Mutating a minibinder against an Enterobacterales cytosine methyltransferase

The target is a cytosine methyltransferase from Enterobacterales.

Target sequence: MNHTVQPQRALRKAMPQAEQKLWRYLRNRNVCGAKFRRQHPVGGYIVDFACIERSLIVELDGGQHNTPEDQAYDARRTAYLQRCGWRVIRFWNHQVFNEFEAVMAEIYRCLMLAR

Starting minibinder: QTEAEREEDELIVEVLAFIRYMVEQRPKNEKEVEKLAKKIAKKLLKEKKLSKSYRKKFLARVEKLIPLLKKMVRERQQQ

Predicted structure:
């Protein structure tokens, strides 16, 4: 597959590819008529996907939560977003590639819950 | 874009239509999930002239979603 690509390079490439795949199906109000925005600022943070009208944030994770500092940063970020009224759901990049319909089903569910 | 990639994209779109119909029906319990899944899957397959291979792939993906859809119903009942 990517036998000529170093592991670190493959991880960086997979992150944009997972985001691109998910965006293809979220854009243009294709899911429940919801408007998603990419790389949306919320306070001092930037989130992967946000639907403002439904207060839903969708985040993709490449597996970089290795250190206590990374975990503490992620905890503060999540707490802040939740205090602002956002529901935050997260998916691993490999779920987008290998379990895509399940990812979309969860997004549909969250968009329908508080309507 | 290859023919295989186009077929995969079309399959994904059809499975997403199945998910949309299922969520919109708001089934009340797990038995309704099973009944509605059969009904909706049959409807979607009838709307297009589809190869036997495509129909098999579609149904396999739908079946993998059934446990998730049942979980969604259980979680709704506990709100």
């Amino acid at each position: 597959m990517n036998h000529t690509v170093q592991p670190q390079r493959a991880l960086r490439k997979a992150m944009p590819q997972a985001e691109q795949k998910l965006w293809r199906y979220l854009r243009n109000r294709n899911v429940c008529g919801a408007k998603f925005r990419r790389q949306h600022p919320v306070g001092g943070y930037i989130v992967d996907f946000a639907c403002i009208e439904r207060s839903l944030i969708v985040e993709l994770d490449g597996g970089q939560h290795n250190t206590p500092e990374d975990q503490a940063y992620d905890a503060r970020r999540t707490a802040y977003l939740q205090r602002c009224g956002w529901r935050v759901i997260r998916f691993w990049n490999h779920q987008v590639f290998n379990e895509f319909e399940a990812v979309m089903a969860e997004i549909y569910r969250c968009l329908m819950l508080a309507r | 874009q290859t023919e295989a990639e186009r077929e995969e994209d079309e399959l994904i779109v059809e499975v997403l239509a199945f998910i949309r119909y299922m969520v919109e029906q708001r089934p009340k319990n797990e038995k309704e999930v099973e009944k509605l899944a059969k009904k909706i899957a049959k409807k979607l397959l009838k709307e297009k002239k589809l190869s036997k291979s495509y129909r098999k792939k579609f149904l396999a993906r739908v079946e993998k979603l059934i446990p998730l859809l049942k979980k969604m119903v259980r979680e709704r009942q506990q709100q």

Every structure and binding outcome here comes from prediction, and none has been measured.

Step 1 is A17D+K56E+R61H. All told, this variant is predicted to bind far more weakly than the starting design, which remains the parent. Binder A17 and K56 have no steady target contact, while R61, on helix 3, forms a salt bridge with target E101. A shorter, mostly neutral histidine could break that pair, but there is no reliable bound model and the three mutations cannot be separated.

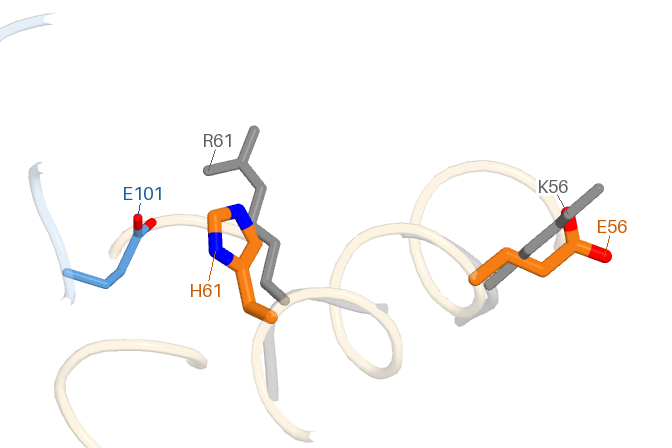
R61H and K56E overlaid on the parent's pose with target E101, old side chains in gray, new ones in orange and target residues in blue. The close-ups each come from a single predicted structure, whose polar contacts are dashed; only those that persist from model to model count as bonds in the text.

Step 2 brings Q78A, probably indistinguishable from the parent in predicted binding. Neither side chain holds a target contact from this spot at the end of helix 3, which likely explains the indifference. The parent keeps Q78.

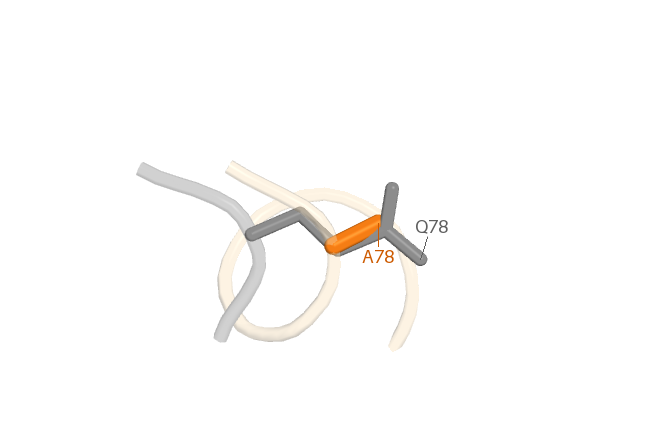
Q78A, with the old binder laid onto the new pose and no target residue near enough to draw.

In step 3, with V23L+L65S+L68A, predicted binding comes out weaker than for the parent. On helix 1, L23 adds target Y108 to valine's contact with target M112, and binder D9 gains a hydrogen bond to target Y25. On helix 3, S65 still meets target E101, but A68 keeps only target A102 and loses A105. Trimming two leucines may cost more packing than the gains repay. The set is dropped.

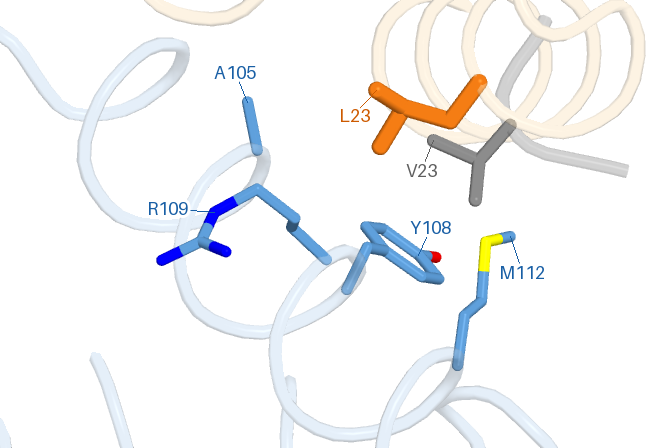
V23L with target A105, Y108, R109 and M112.

Step 4 is E75Y, and the predicted verdict is detrimental. Binder E75, late in helix 3, pairs with target R109, whereas tyrosine lies against target L113. That seems a poor exchange for a salt bridge, and E75 stays.

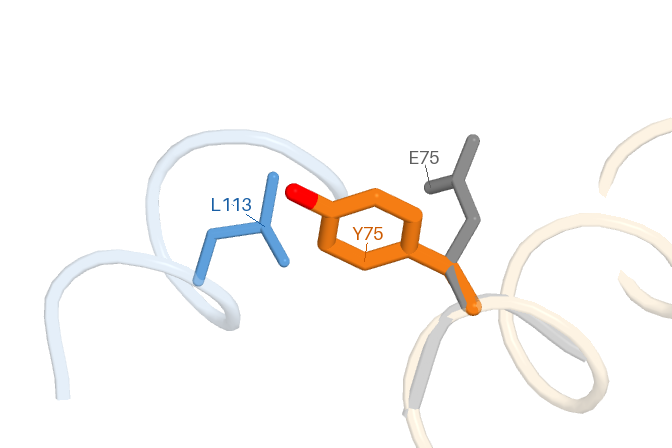
E75Y with target L113, the old binder laid onto the new pose.

Step 5 is M72W. All told, the variant is predicted to bind more strongly. Methionine at this helix 3 position rests on target A105 and R109. Tryptophan keeps both and adds packing and a hydrogen bond with target E106, so its broad ring and indole NH plausibly suit this patch. Binder D9 also gains a hydrogen bond to target Y25, and binder L65 reaches target A102. This becomes the parent.

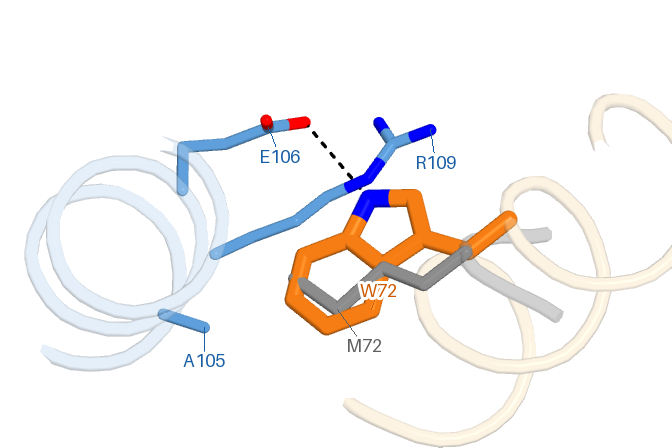
M72W with target A105, E106 and R109.

Step 6 brings I12Y+R61V+W72Y, expected to bind far more loosely than the parent. Tyrosine may crowd the place where binder I12 meets target Y25 and F100, valine at 61 cannot form a salt bridge with target E101, and Y72 replaces the indole that bonds to target E106. No dependable pose emerges, and any of these could be responsible. None is kept.

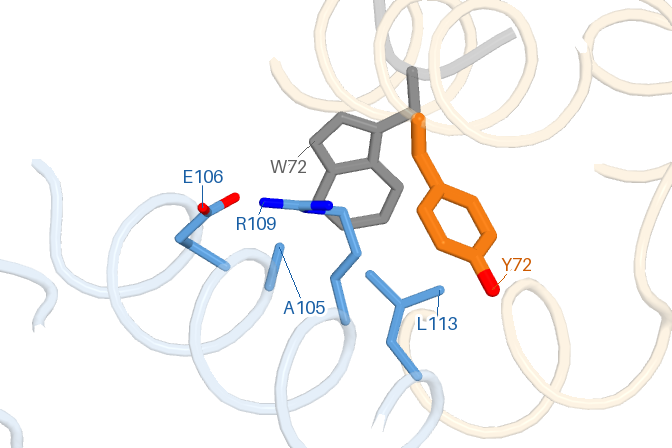
W72Y with target A105, E106, R109 and L113.

In step 7, with L16F, modelled binding comes out weaker than for the parent. Midway along helix 1, phenylalanine retains leucine's contacts with target Y25 and M104 and adds Y108. Binder E24 and R61 also pick up packing against target M112 and E101, respectively. These gains do not explain the decline. The parent is unchanged.

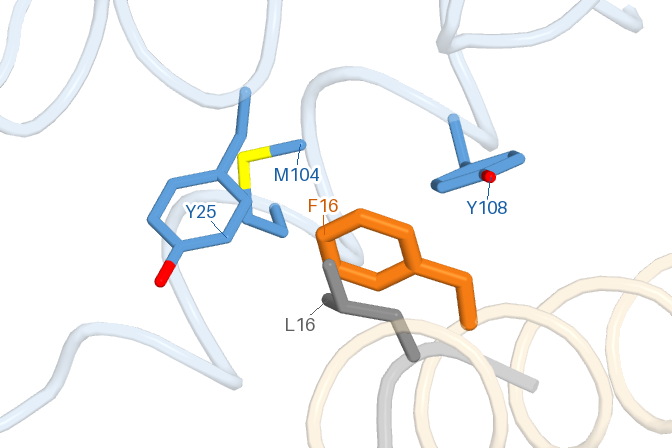
L16F with target Y25, M104 and Y108.

Step 8 is I12V+I19N+L65F, and the computed verdict is strongly detrimental. Binder V12 still meets target Y25 and F100, and binder position 65 shifts from target E101 and A102 to A105. Where binder I19 sits against target A105 and Y108, asparagine only grazes target E101 and A105. The hydrogen bonds from binder D9 and W72 vanish too. Lost hydrophobic packing at 19 is a likely contributor, and the set is discarded.

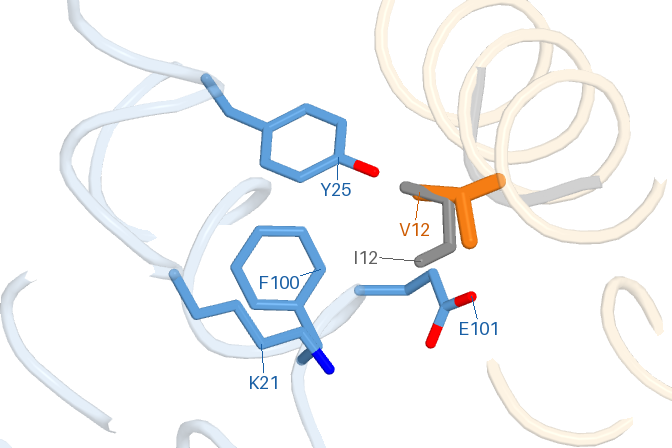
I12V with target K21, Y25, F100 and E101.

Step 9 is R20E. All told, it is predicted to bind about as well as the parent, which stays. Both side chains lean on target Y108 from helix 1, probably through their aliphatic stems, since reversing the charge matters little.

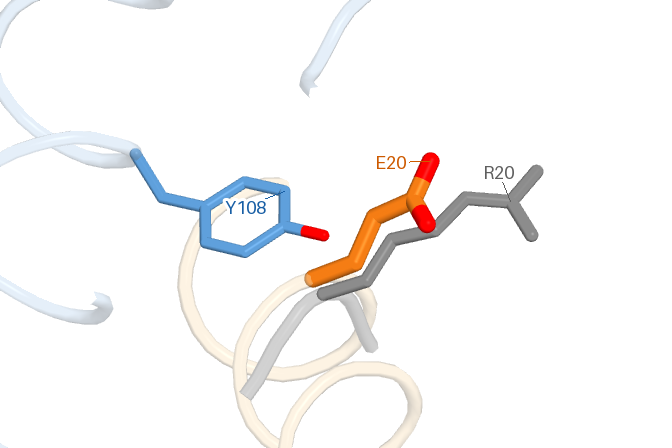
R20E with target Y108.

Step 10 brings I19R, predicted to be far looser than the parent. Binder I19 lies against target A105 and Y108, while the arginine variant cannot be placed with confidence. A long, charged side chain probably fits this nonpolar patch badly. I19 stays.

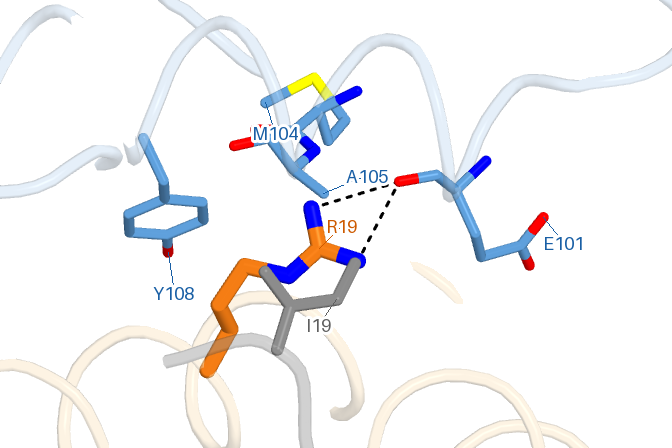
I19R with target E101, M104, A105 and Y108.

In step 11, with D9E+L16F+R20E, predicted binding comes out stronger, making this the parent. Binder E9 keeps the salt bridge to target R24 but loses the hydrogen bond to target Y25. Binder F16 adds target F100 and Y108 to Y25 and M104, binder E20 adds target M112, and binder V23 reaches target R109. Alone, L16F hurts and R20E is neutral, so the gain may come from D9E or from the combination.

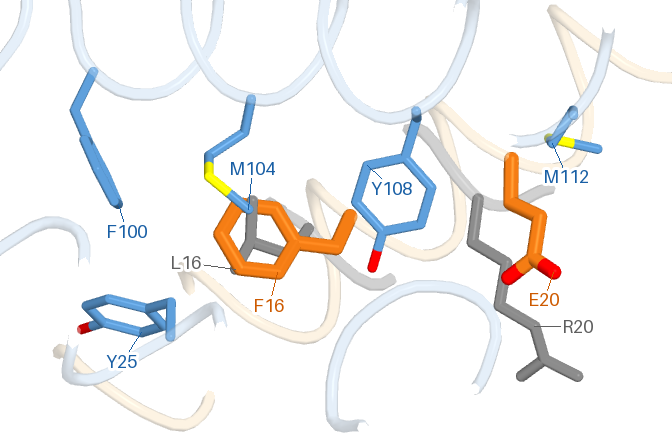
L16F and R20E with target Y25, F100, M104, Y108 and M112.

Step 12 is E3P+V23L+K56E, and the predicted verdict is inconsequential. Binder positions 3 and 56 make no lasting target contact before or after. Leucine at 23 adds target Y108 to R109 and M112, without evident net benefit. Nothing is carried forward.

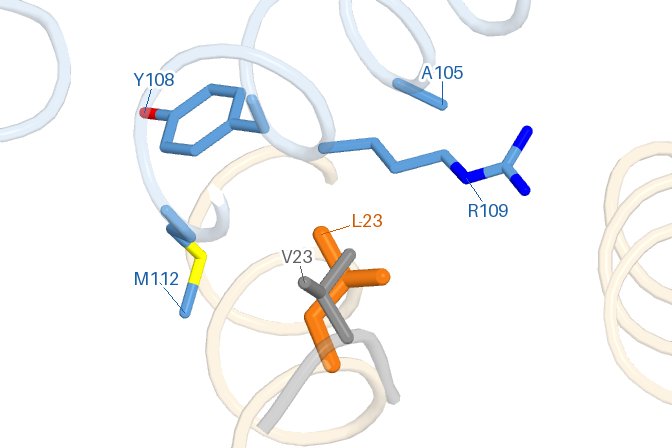
V23L with target A105, Y108, R109 and M112.

Step 13 is I12V+L68K+E75I. All told, the variant is expected to bind far more weakly. In the parent, I12 touches target Y25, L68 covers target A102 and E106, and E75 just brushes target R109. Putting a charge at 68 may disrupt packing, but without a trustworthy pose the cause stays open. The parent stands.

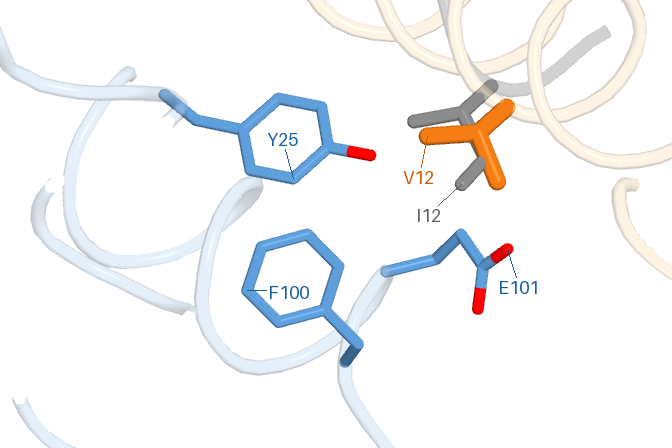
I12V with target Y25, F100 and E101.

Step 14 brings E9Y+I19V+W72E, computed to be far looser than the parent. It removes the acid paired with target R24, shortens the side chain resting on target A105 and Y108, and swaps the indole for an acid that target E106 could repel. Each might hurt, but no convincing complex is modelled, and all are dropped.

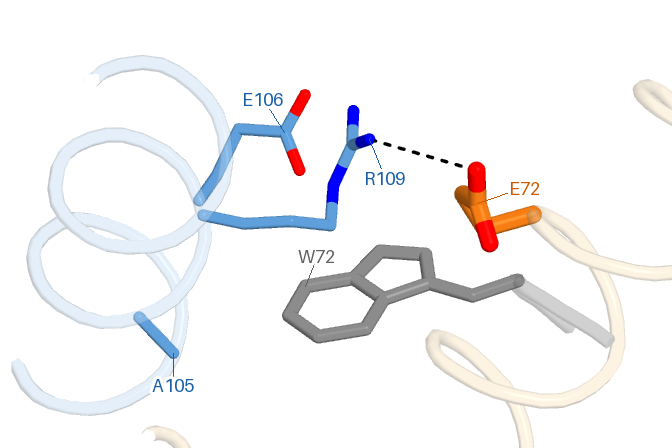
W72E with target A105, E106 and R109.

In step 15, with E10G+F16N+V23L, predicted binding comes out stronger, giving a new parent. Binder position 10 has no steady contact either way. Binder N16 keeps target M104 and Y108 but releases Y25 and F100, while binder L23 adds target Y108. Binder I19, E24 and R61 gain packing with target M104, M112 and E101, respectively, although binder E20 leaves target M112 and binder W72 loses its hydrogen bond. Helix 1 may settle differently, but no single mutation can be credited.

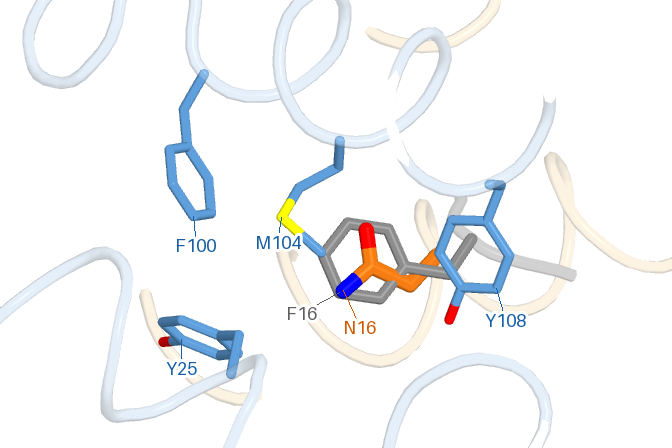
F16N with target Y25, F100, M104 and Y108.

Step 16 is I12T+V15A+W72F, and the predicted verdict is detrimental. Each position keeps its target partners: Y25 and F100 for 12, E101 for 15, and A105, E106 and R109 for 72. Binder E20 regains target M112, while binder R61 loses its packing with target E101. The smaller side chains may fill the same sites less well. They are not kept.

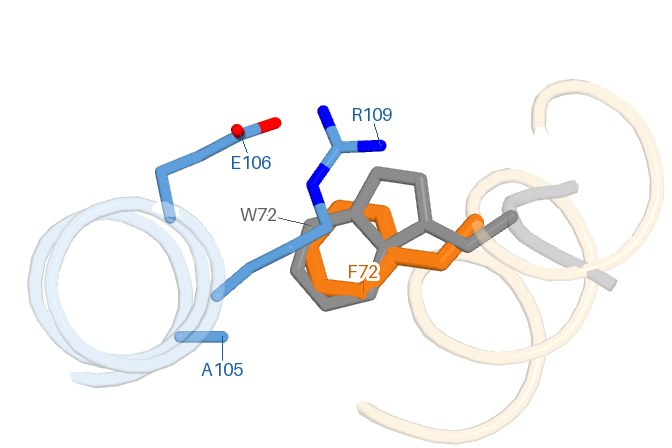
W72F with target A105, E106 and R109.

The best design comes from step 15, carries D9E+E10G+L16N+R20E+V23L+M72W, and is predicted to bind far better than the start, with a confidently modelled interface.

Final sequence: QTEAEREEEGLIVEVNAFIEYMLEQRPKNEKEVEKLAKKIAKKLLKEKKLSKSYRKKFLARVEKLIPLLKKWVRERQQQ

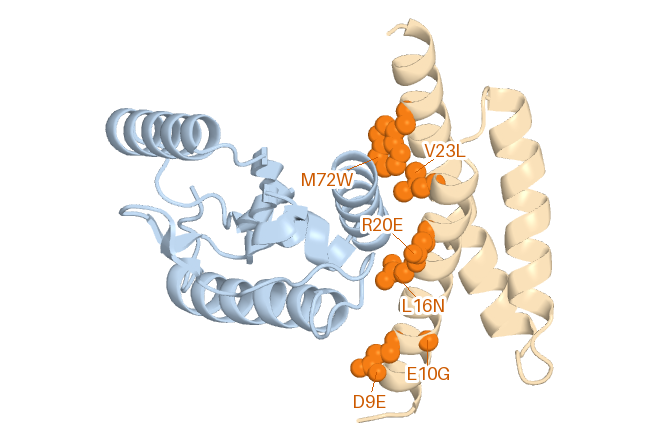
The final complex, with the target pale blue, the binder pale orange and side chains that differ from the start as orange spheres.

The predictions favor nonpolar binder side chains along helices 1 and 3: I12 on target Y25 and F100, I19 on target M104, A105 and Y108, valine or leucine at 23 by target M112, and probably V15, L65 and L68 around target E101 and A102. Tryptophan at 72, across target A105, E106 and R109, is the only mutation tried on its own that helps. Around this core, the predictions favor salt bridges from binder E9, R61 and E75 to target R24, E101 and R109, respectively. Binder position 20 accepts either charge, and the preference at 16 appears to depend on its neighbors. The predictions argue against arginine and probably other polar residues at 19, tyrosine in place of E75, and shrinking several packing residues at once.